Designing an antibody against a bacterial plasmid stabilization protein

This site on a bacterial plasmid stabilization protein poses a mixed chemical problem. Acidic and basic side chains lie among proline, leucine and aromatic rings, so a binder must cover nonpolar surface while leaving charged groups either a partner or access to water.

Target sequence: MTVQFHPDAELEFKKAIEYYEQQERGLGIKFSGEVKRVLERIRINPTAWTSISKNLRRSLTNRFPYGILYHYSEANNIIYVVAVMHLHKEPKYWRDRME

Starting antibody Fv: VH: EVQLVQSGAEVKKPGESLKISCKGSGYSFKSLRISWVRQMPGKGLEWMGFIYIYKSYTNYAPSFQGQVTISADKSISTAYLQWSSLKASDTAMYYCARIRWKDFTDFFDSWGQGTLVTVSS VL: DIQMTQSPSSLSASVGDRVTITCRASQSIGINLAWYQQKPGKAPKLLIYAASTLQSGVPSRFSGSGSGTDFTLTISSLQPEDFATYYCQQRNSFRFTFGQGTKVEIK

Modelled complex:
């Protein structure tokens, strides 16, 4: 099972790590670790989380106000991360990433 | 459709600076990403790095980090590749290419015509 | 970083031949692989993206297959205009890598 990021989602992830590291040394590492654990749970059972629309699902981090928006391609055995989204962002700001 | 037009060929001496350009047209500006690709004489393609023109983010291949500067002027949709001090080994063809996201993959769907840079004593 | 190994590095073929070029990634890249054709003195031209999706305007004699680490470009019946160098290209984590290239020459 392969995990791939939309480039904007990868940039969101990188910028969020930098933000948390600036708030407290080591916090960016904790955030990154939690996102990676969420992705690993998705790899084990890609359909376990609630669909938010056709072909899209969201899994939440525990200690951070972030959700991982993803698409599971069963045909290709790939998980596509569409957004690493702060939960206070506008709904569907990621829509053009589903091109 | 996207069109990329590069600046003209350059003949330089070692130690001189150089900035070449890649101007894009015919696309949405808010997601424009431009790669630079080097091709040394008789050699293959080497990815150098890319820039998100409107997000002010650059990323470099490890072998090019610190060797070149990739920048942009978003007011004219133009990406730049820049050397502070050219070496003879910088003699190559340099392409710019647009990174397209489609079907959950990235690829280079539009290429500039190339800029030949010749560095010789 | 992910290394891409193309084989063969060159081949000679006749018009009408079936040609197969392979590309291997050092780790899984899913289907994030593209194929390009480059003729001397010209910019590369996209042939295939997403491992198997043919770019608009590319002849149907070109096809791509594979996922994960092993990928193939096939030309079912080589034409005179197909004598060129072919490159695969992957993307992972903001970084792109080209294969070394495969030169297809007239026999």
């Amino acid at each position: 099972m392969t995990v791939q990021f939309h480039p904007d989602a990868e940039l969101e992830f990188k910028k969020a790590i930098e933000y948390y590291e600036q708030q407290e040394r080591g916090l960016g590492i904790k955030f990154s670790g939690e996102v990676k654990r969420v992705l690993e749970r998705i790899r084990i059972n890609p359909t376990a989380w609630t669909s938010i629309s056709k072909n899209l699902r969201r899994s939440l981090t525990n200690r951070f106000p972030y959700g991982i928006l993803y698409h599971y391609s069963e045909a290709n055995n790939i998980i596509y991360v569409v957004a690493v989204m702060h939960l206070h962002k506008e709904p569907k700001y990621w829509r053009d990433r589903m091109e | 459709e996207v069109q990329l037009v590069q600046s003209g060929a350059e003949v330089k001496k070692p130690g001189e600076s150089l900035k070449i350009s890649c101007k894009g047209s015919g696309y949405s500006f808010k997601s424009l990403r431009i790669s630079w690709v080097r091709q040394m004489p008789g050699k293959g393609l080497e990815w150098m790095g890319f820039i998100y023109i409107y997000k002010s983010y650059t990323n470099y291949a490890p072998s090019f980090q610190g060797q070149v500067t990739i920048s942009a002027d978003k007011s004219i949709s133009t990406a730049y590749l820049q050397w502070s001090s050219l070496k003879a080994s910088d003699t190559a063809m340099y392409y710019c290419a647009r990174i397209r996201w489609k079907d959950f993959t990235d690829f280079f769907d539009s290429w500039g015509q190339g800029t030949l840079v010749t560095v010789s004593s | 970083d992910i290394q891409m190994t193309q084989s063969p590095s060159s081949l000679s073929a006749s018009v009408g031949d079936r040609v197969t070029i392979t590309c291997r990634a050092s780790q899984s890249i899913g289907i994030n692989l593209a194929w390009y054709q480059q003729k001397p003195g010209k910019a590369p031209k996209l042939l295939i993206y997403a491992a198997s999706t043919l770019q608009s305007g590319v002849p149907s004699r070109f096809s791509g297959s594979g996922s994960g680490t092993d990928f193939t470009l096939t030309i079912s019946s080589l034409q005179p205009e197909d004598f060129a160098t072919y490159y695969c290209q992957q993307r992972n984590s903001f970084r792109f890598t080209f294969g070394q290239g495969t030169k297809v020459e007239i026999k």

Binder residues are marked HC (heavy chain) or LC (light chain), and unmarked residues belong to the target. Numbering is sequential along each chain. Every structure and binding outcome here is a computer prediction, with nothing measured. Each design makes its swaps in the baseline, the best design so far.

1. Problem: If we introduce HC K102N + LC I29F + LC F94I, should we expect the binder to improve? Solution: No, expect a steep decline. In the baseline, HC Lys102 grazes Glu99, the LC Ile29 backbone hydrogen-bonds to Gln4, and LC Phe94 meets Glu10 through packing and a backbone hydrogen bond. The variant cannot be placed reliably on the target, so its contacts are unknown and no single swap can be blamed. The baseline stands.

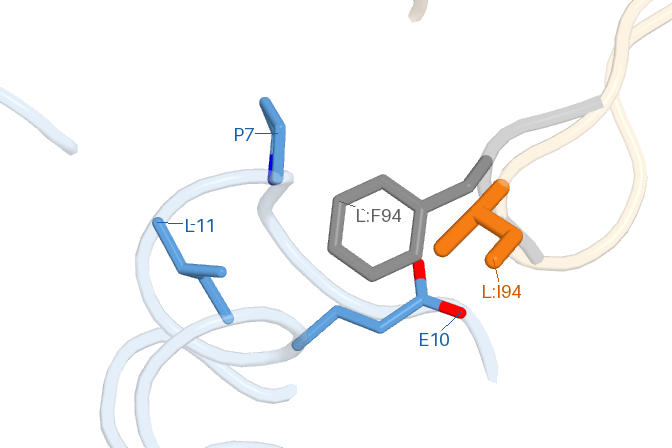
LC F94I is overlaid on the earlier design's pose, with the old side chain gray, the new one orange, and target Pro7, Glu10 and Leu11 blue. Throughout, dashed lines are the polar contacts of just the one model drawn; the text follows the consensus of the predictions, so the two can differ.

2. Problem: What would you expect HC D103K to do to binding strength, if anything? Solution: Probably strengthen it, by this prediction. In CDR-H3, HC Asp103 only brushes Tyr80 and Glu99, whereas lysine forms a backbone-to-backbone hydrogen bond with Glu99. Removing a negative charge beside that glutamate may let the main chains approach. Elsewhere, LC Phe94 gains Pro7, while HC Tyr57 loses its hydrogen bond to Lys14 and LC Arg91 its salt bridge to Glu10. The swap is kept.

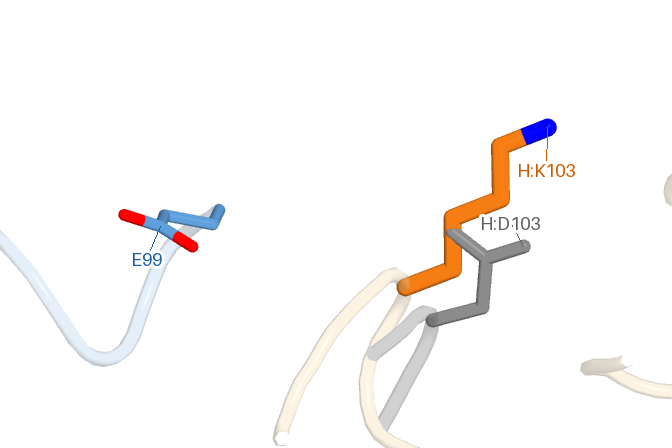
HC D103K is shown with target Glu99.

3. Problem: Is HC K55Y + HC K103R + LC F94M harmful or helpful? Solution: Very harmful, the prediction says. The baseline has HC Lys55 salt-bridged to Asp8, HC Lys103 bonded to the Glu99 backbone, and LC Phe94 against Pro7, Glu10, Leu11 and Lys14. No trustworthy bound structure emerges for the variant, leaving the cause unresolved. None of the swaps is kept.

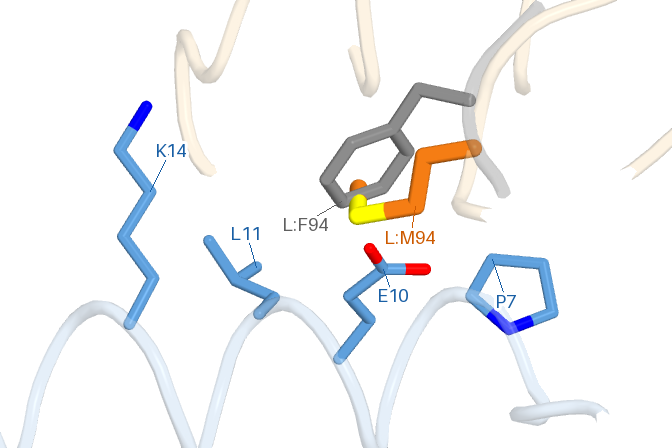
LC F94M is shown with target Pro7, Glu10, Leu11 and Lys14.

4. Problem: If we swap in LC N32H, does the binder hold the target any differently? Solution: Not really; predicted binding is about the same. LC Asn32 in CDR-L1 scarcely reaches Gln4, while histidine hydrogen-bonds to it. That bond may merely replace one to water, yielding little net benefit. Asparagine stays.

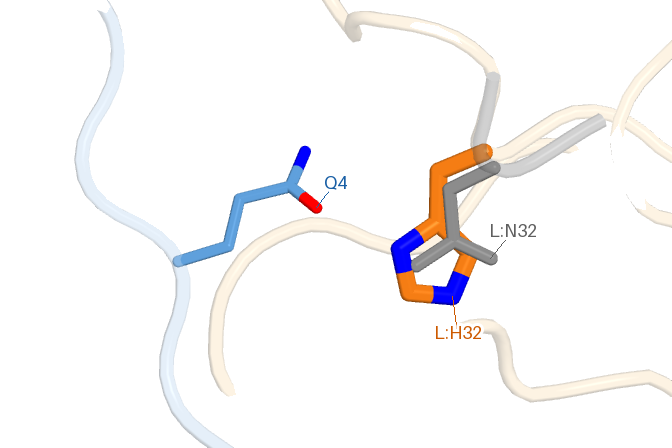
LC N32H is shown with target Gln4.

5. Problem: Say whether LC F94M alone raises predicted binding. Solution: It does. The phenylalanine in CDR-L3 lies against Pro7, Glu10, Leu11 and Lys14, while methionine rests on just Glu10 and Leu11. A flexible nonpolar chain may fit this helix better than a rigid ring, despite touching less of it. The swap joins the baseline, and the decline in design 3 now points to the other swaps or to the combination.

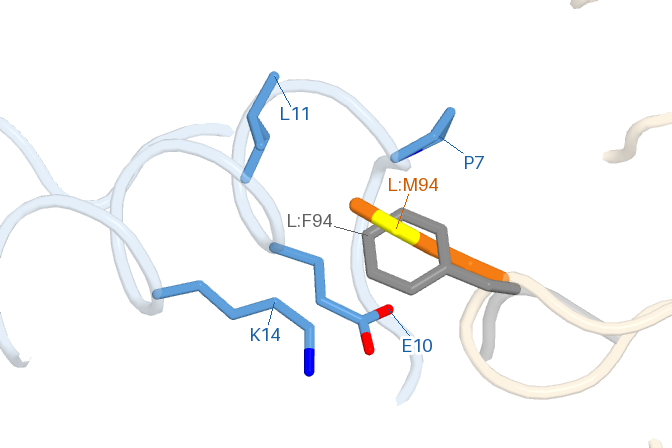
LC F94M appears beside target Pro7, Glu10, Leu11 and Lys14.

6. Problem: Say we engineer HC L32Y into the binder. Gain, loss, or no real change? Solution: A predicted loss. Neither residue at this CDR-H1 position keeps steady contact with the target. However, HC Tyr52 loses its hydrogen bonds to the Pro7 and Asp8 backbone and its packing against Leu11, and now leans on Asp8. The bulkier ring plausibly disturbs the neighbouring loop. Leucine stays.

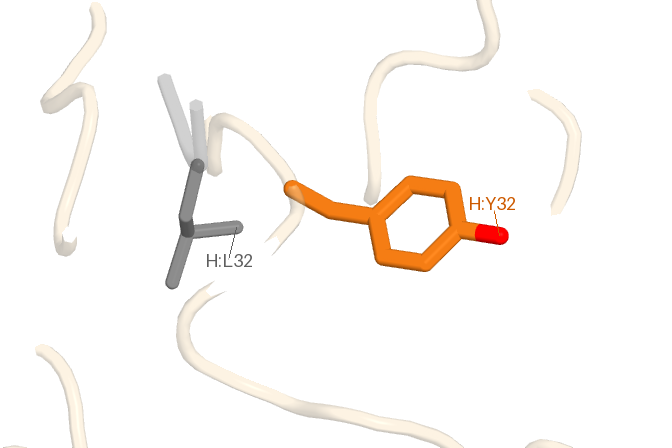
HC L32Y is shown with no target residue close enough to draw.

7. Problem: If we introduce HC F104P, should we expect the binder to improve? Solution: No, expect a decline. HC Phe104 in CDR-H3 nestles against His71, Tyr80 and Met98. Proline instead touches Ile78 and makes a backbone hydrogen bond to Gln4. Other contacts appear, including the LC Arg91 salt bridge to Glu10, but hydrogen bonds vanish between HC Trp101 and Arg97, HC Lys103 and Glu99, and LC Ile29 and Gln4. Losing the aromatic ring while constraining the backbone probably reseats the loop. The baseline stands.

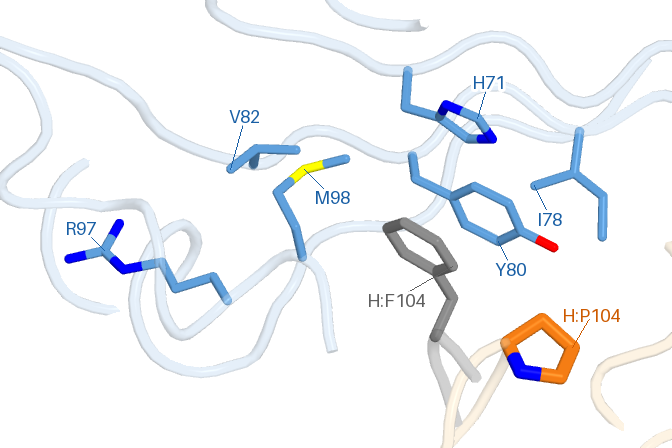
HC F104P is shown with target His71, Ile78, Tyr80, Val82, Arg97 and Met98.

8. Problem: What would you expect LC I29Y to do to binding strength? Solution: Probably nothing, as modelled. Both residues hydrogen-bond to Gln4 through the backbone, which may explain why the side chain matters little here. HC Tyr52 adds packing against Asp8 without evident benefit. Isoleucine stays.

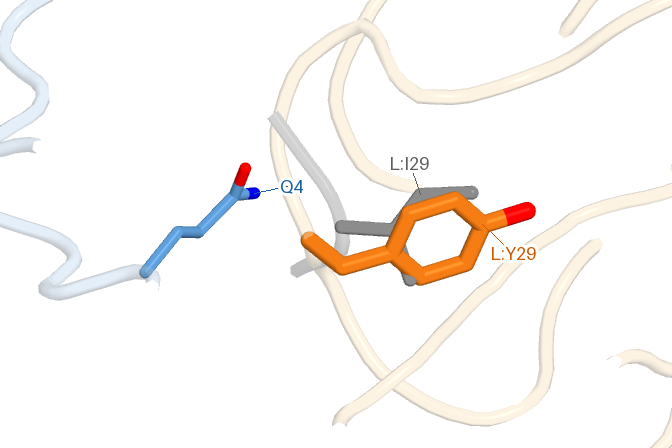
LC I29Y is shown with target Gln4.

9. Problem: Is HC I99A harmful or helpful? Solution: Helpful, according to the prediction. Neither isoleucine nor alanine at the base of CDR-H3 makes lasting contact with the target, so the contacts do not explain the gain. A smaller side chain might give the loop room to settle. Alanine is carried forward.

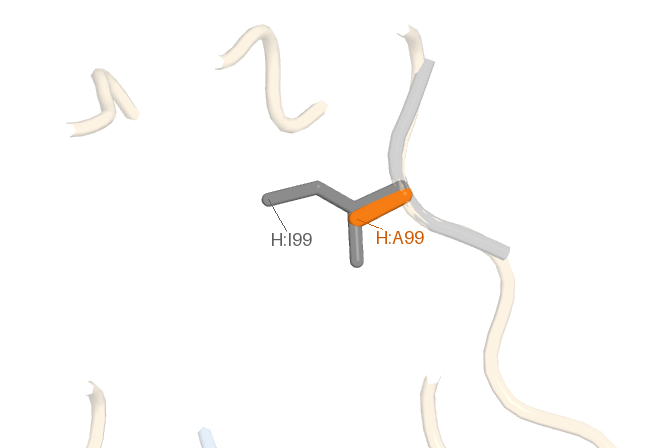
HC I99A is shown with no target residue within drawing range.

10. Problem: If we swap in HC F29S + HC T105S + LC F96Y, does the binder hold the target any differently? Solution: Yes, it is predicted to hold on better. These positions, in CDR-H1, CDR-H3 and CDR-L3 respectively, have no consistent target contact before or after. HC Tyr57 gains packing against Lys14, while HC Lys55 loses its salt bridge to Asp8 and LC Ser28 its hydrogen bond to Thr2. The benefit seems indirect and cannot be assigned to one swap. All three enter the baseline.

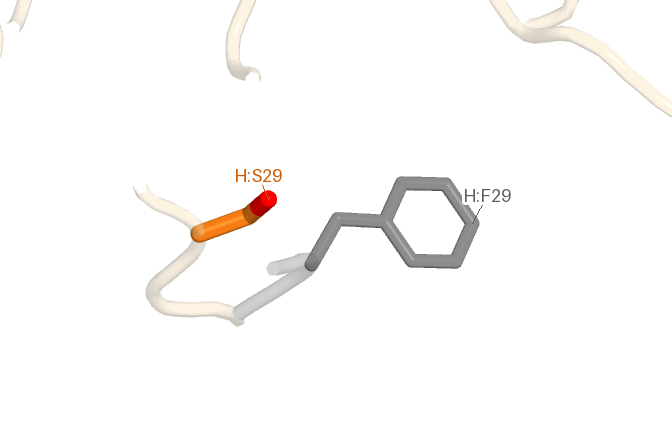
HC F29S is shown with no target residue near enough to include.

11. Problem: Say whether HC S31T + HC W101F + LC S93D raises predicted binding. Solution: It doesn't; it lowers it. HC Thr31 gives up serine's hydrogen bond to Asp8. HC Phe101 still covers His6 and Pro7 and adds Gln4 and Tyr80, but it lacks tryptophan's ring NH and loses the bond to the Arg97 backbone. LC Asp93 gains a salt bridge to Lys14, yet puts a negative charge beside Glu10, serine's former hydrogen-bond partner. HC Phe104 also shifts off Met98, and HC Lys103 releases Glu99. Any of the swaps could contribute, and all are dropped.

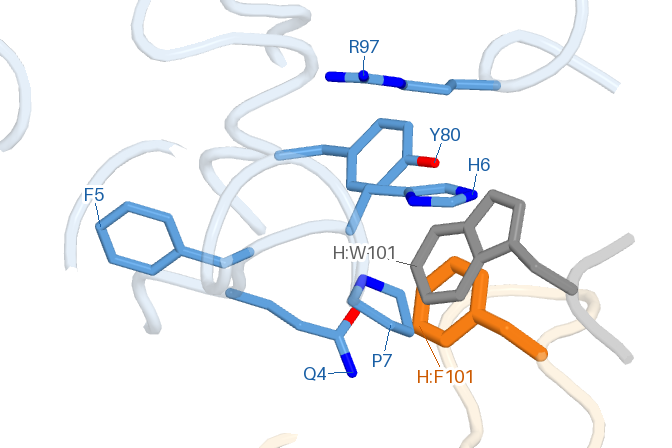
HC W101F is shown with target Gln4, Phe5, His6, Pro7, Tyr80 and Arg97.

12. Problem: Say we engineer LC R91H into the binder. Gain, loss, or no real change? Solution: A predicted gain. In the current baseline, this CDR-L3 arginine touches Pro7, hydrogen-bonds to the Phe5 backbone and again pairs with Glu10. Histidine retains only the Pro7 contact. Meanwhile, HC Trp101 reaches Phe5, LC Met94 reaches Pro7, and LC Asn32 hydrogen-bonds to Gln4. The compact ring may let its neighbours close in, outweighing the lost polar contacts. Histidine is kept.

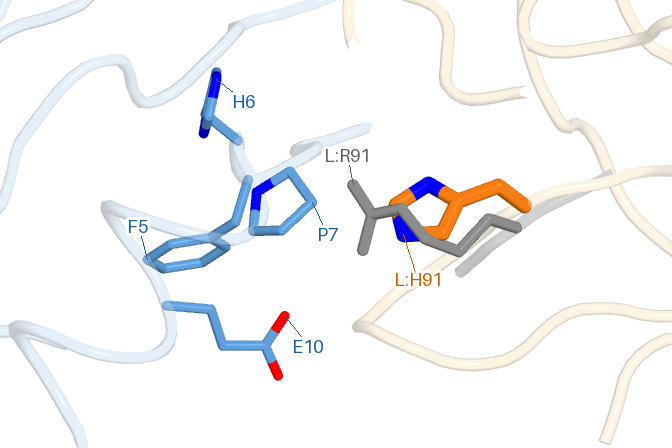
LC R91H is shown with target Phe5, His6, Pro7 and Glu10.

13. Problem: If we introduce HC F104Y, should we expect the binder to improve? Solution: No, expect no meaningful change. Tyrosine preserves the packing against His71 and Tyr80 but loses Met98, and HC Trp101 stops packing against Arg97. Compared with proline in design 7, this suggests that an aromatic ring beside His71 and Tyr80 is the useful feature. Phenylalanine stays.

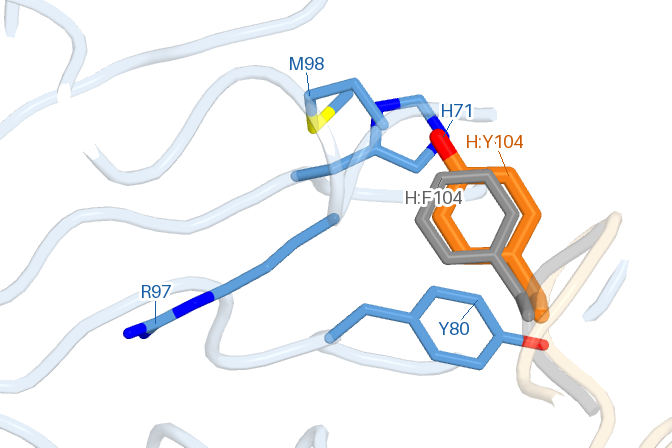
HC F104Y is shown with target His71, Tyr80, Arg97 and Met98.

14. Problem: What would you expect HC S31F + HC Y57H + LC S93D to do to binding strength? Solution: Probably weaken it greatly, as modelled. HC Phe31 presses against Asp8 where serine offers a hydrogen bond. In CDR-H2, HC His57 keeps tyrosine's contact with Leu11 but loses Lys14. LC Asp93 again trades a hydrogen bond to Glu10 for a like charge beside it, now without a salt bridge. HC Trp101 also loses Phe5, and LC Met94 loses Pro7. Poor partners for the target's acids are a plausible cause, though no swap is isolated. The baseline stands.

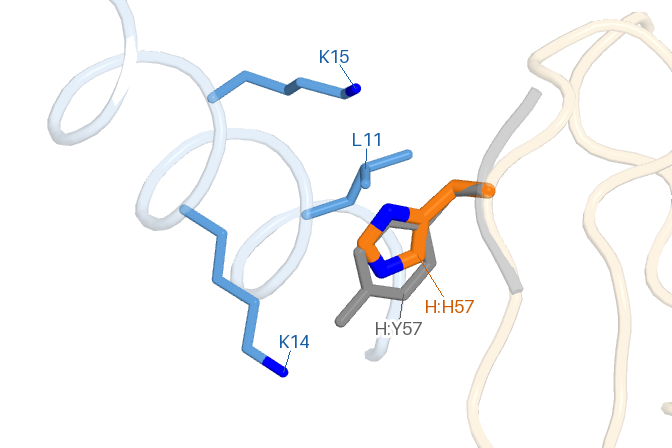
HC Y57H is shown with target Leu11, Lys14 and Lys15.

15. Problem: Is HC K55R harmful or helpful? Solution: Neither, the prediction suggests. This CDR-H2 lysine now lies against Leu11, and arginine does likewise. Both offer a long chain with a positive tip, which probably makes them interchangeable here. Lysine stays.

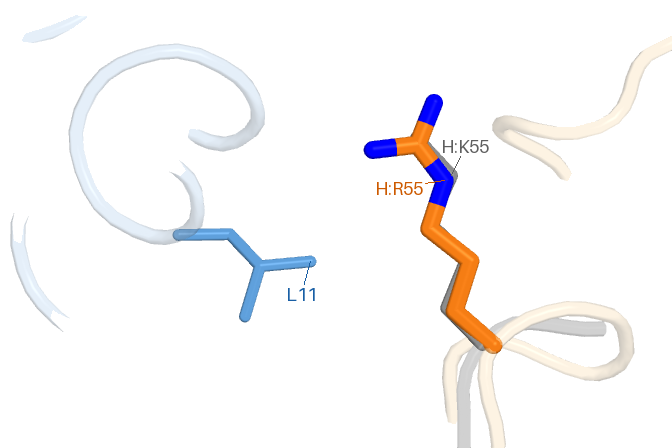
HC K55R is shown with target Leu11.

16. Problem: If we swap in HC R33K, does the binder hold the target any differently? Solution: Yes, it is predicted to lose much of its hold. HC Arg33 in CDR-H1 rests against Pro7, which lysine hardly reaches. HC Ser31 loses its hydrogen bond to Asp8, and HC Tyr52 its bonds to the Pro7 and Asp8 backbone. Restored links from HC Lys55 to Asp8 and LC Ser28 to Thr2 do not compensate. Since the charge is unchanged, arginine's flat guanidinium group probably supplies the packing and supports its neighbours. Arginine stays.

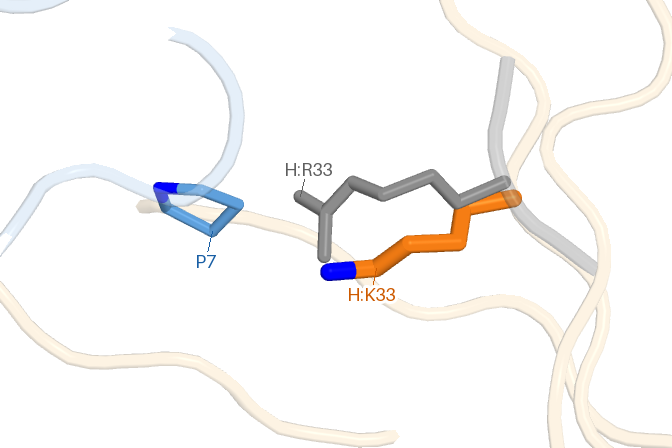
HC R33K is shown with target Pro7.

The best overall is design 12, carrying HC F29S+I99A+D103K+T105S and LC R91H+F94M+F96Y. It is predicted to bind far better than the starting antibody, and its interface is modelled with confidence.

Final sequence: VH: EVQLVQSGAEVKKPGESLKISCKGSGYSSKSLRISWVRQMPGKGLEWMGFIYIYKSYTNYAPSFQGQVTISADKSISTAYLQWSSLKASDTAMYYCARARWKKFSDFFDSWGQGTLVTVSS VL: DIQMTQSPSSLSASVGDRVTITCRASQSIGINLAWYQQKPGKAPKLLIYAASTLQSGVPSRFSGSGSGTDFTLTISSLQPEDFATYYCQQHNSMRYTFGQGTKVEIK

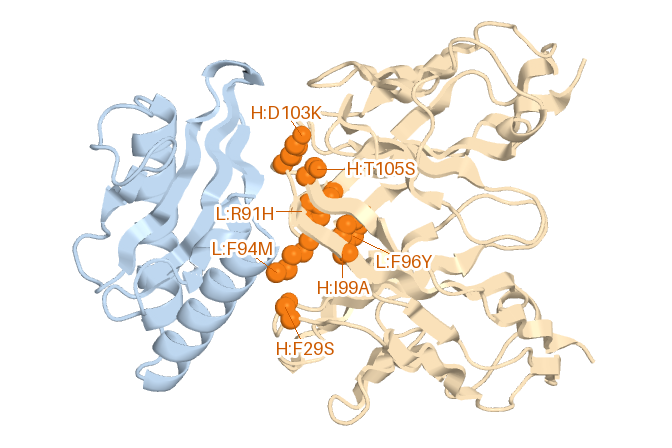
The final complex shows the target in pale blue and the binder in pale orange, with side chains that differ from the start as orange spheres.

What does this target want from a binder? The predictions favor close packing around Pro7, supplied by HC Arg33, HC Trp101, a compact histidine at LC 91 and a flexible methionine at LC 94. Along the same helix, they favor neutral hydrogen-bond donors for the acids, with HC Ser31 and HC Tyr52 at Asp8 and LC Ser93 at Glu10. HC Tyr57 covers Leu11 and Lys14, and either lysine or arginine serves at HC 55. Beyond the helix, they favor an aromatic ring at HC 104 against His71 and Tyr80, and lysine over aspartate at HC 103 beside Glu99. Gln4 is held by LC Asn32 and the LC Ile29 backbone, and alanine is preferred to isoleucine at HC 99.

The predictions argue against lysine at HC 33, proline at HC 104 and tyrosine at HC 32, each of which costs hydrogen bonds made by other binder residues. Aspartate at LC 93 is also suspect, although it appears only alongside other swaps. Overall, they favor preserving close fit and hydrogen bonds to the target's backbone over adding salt bridges.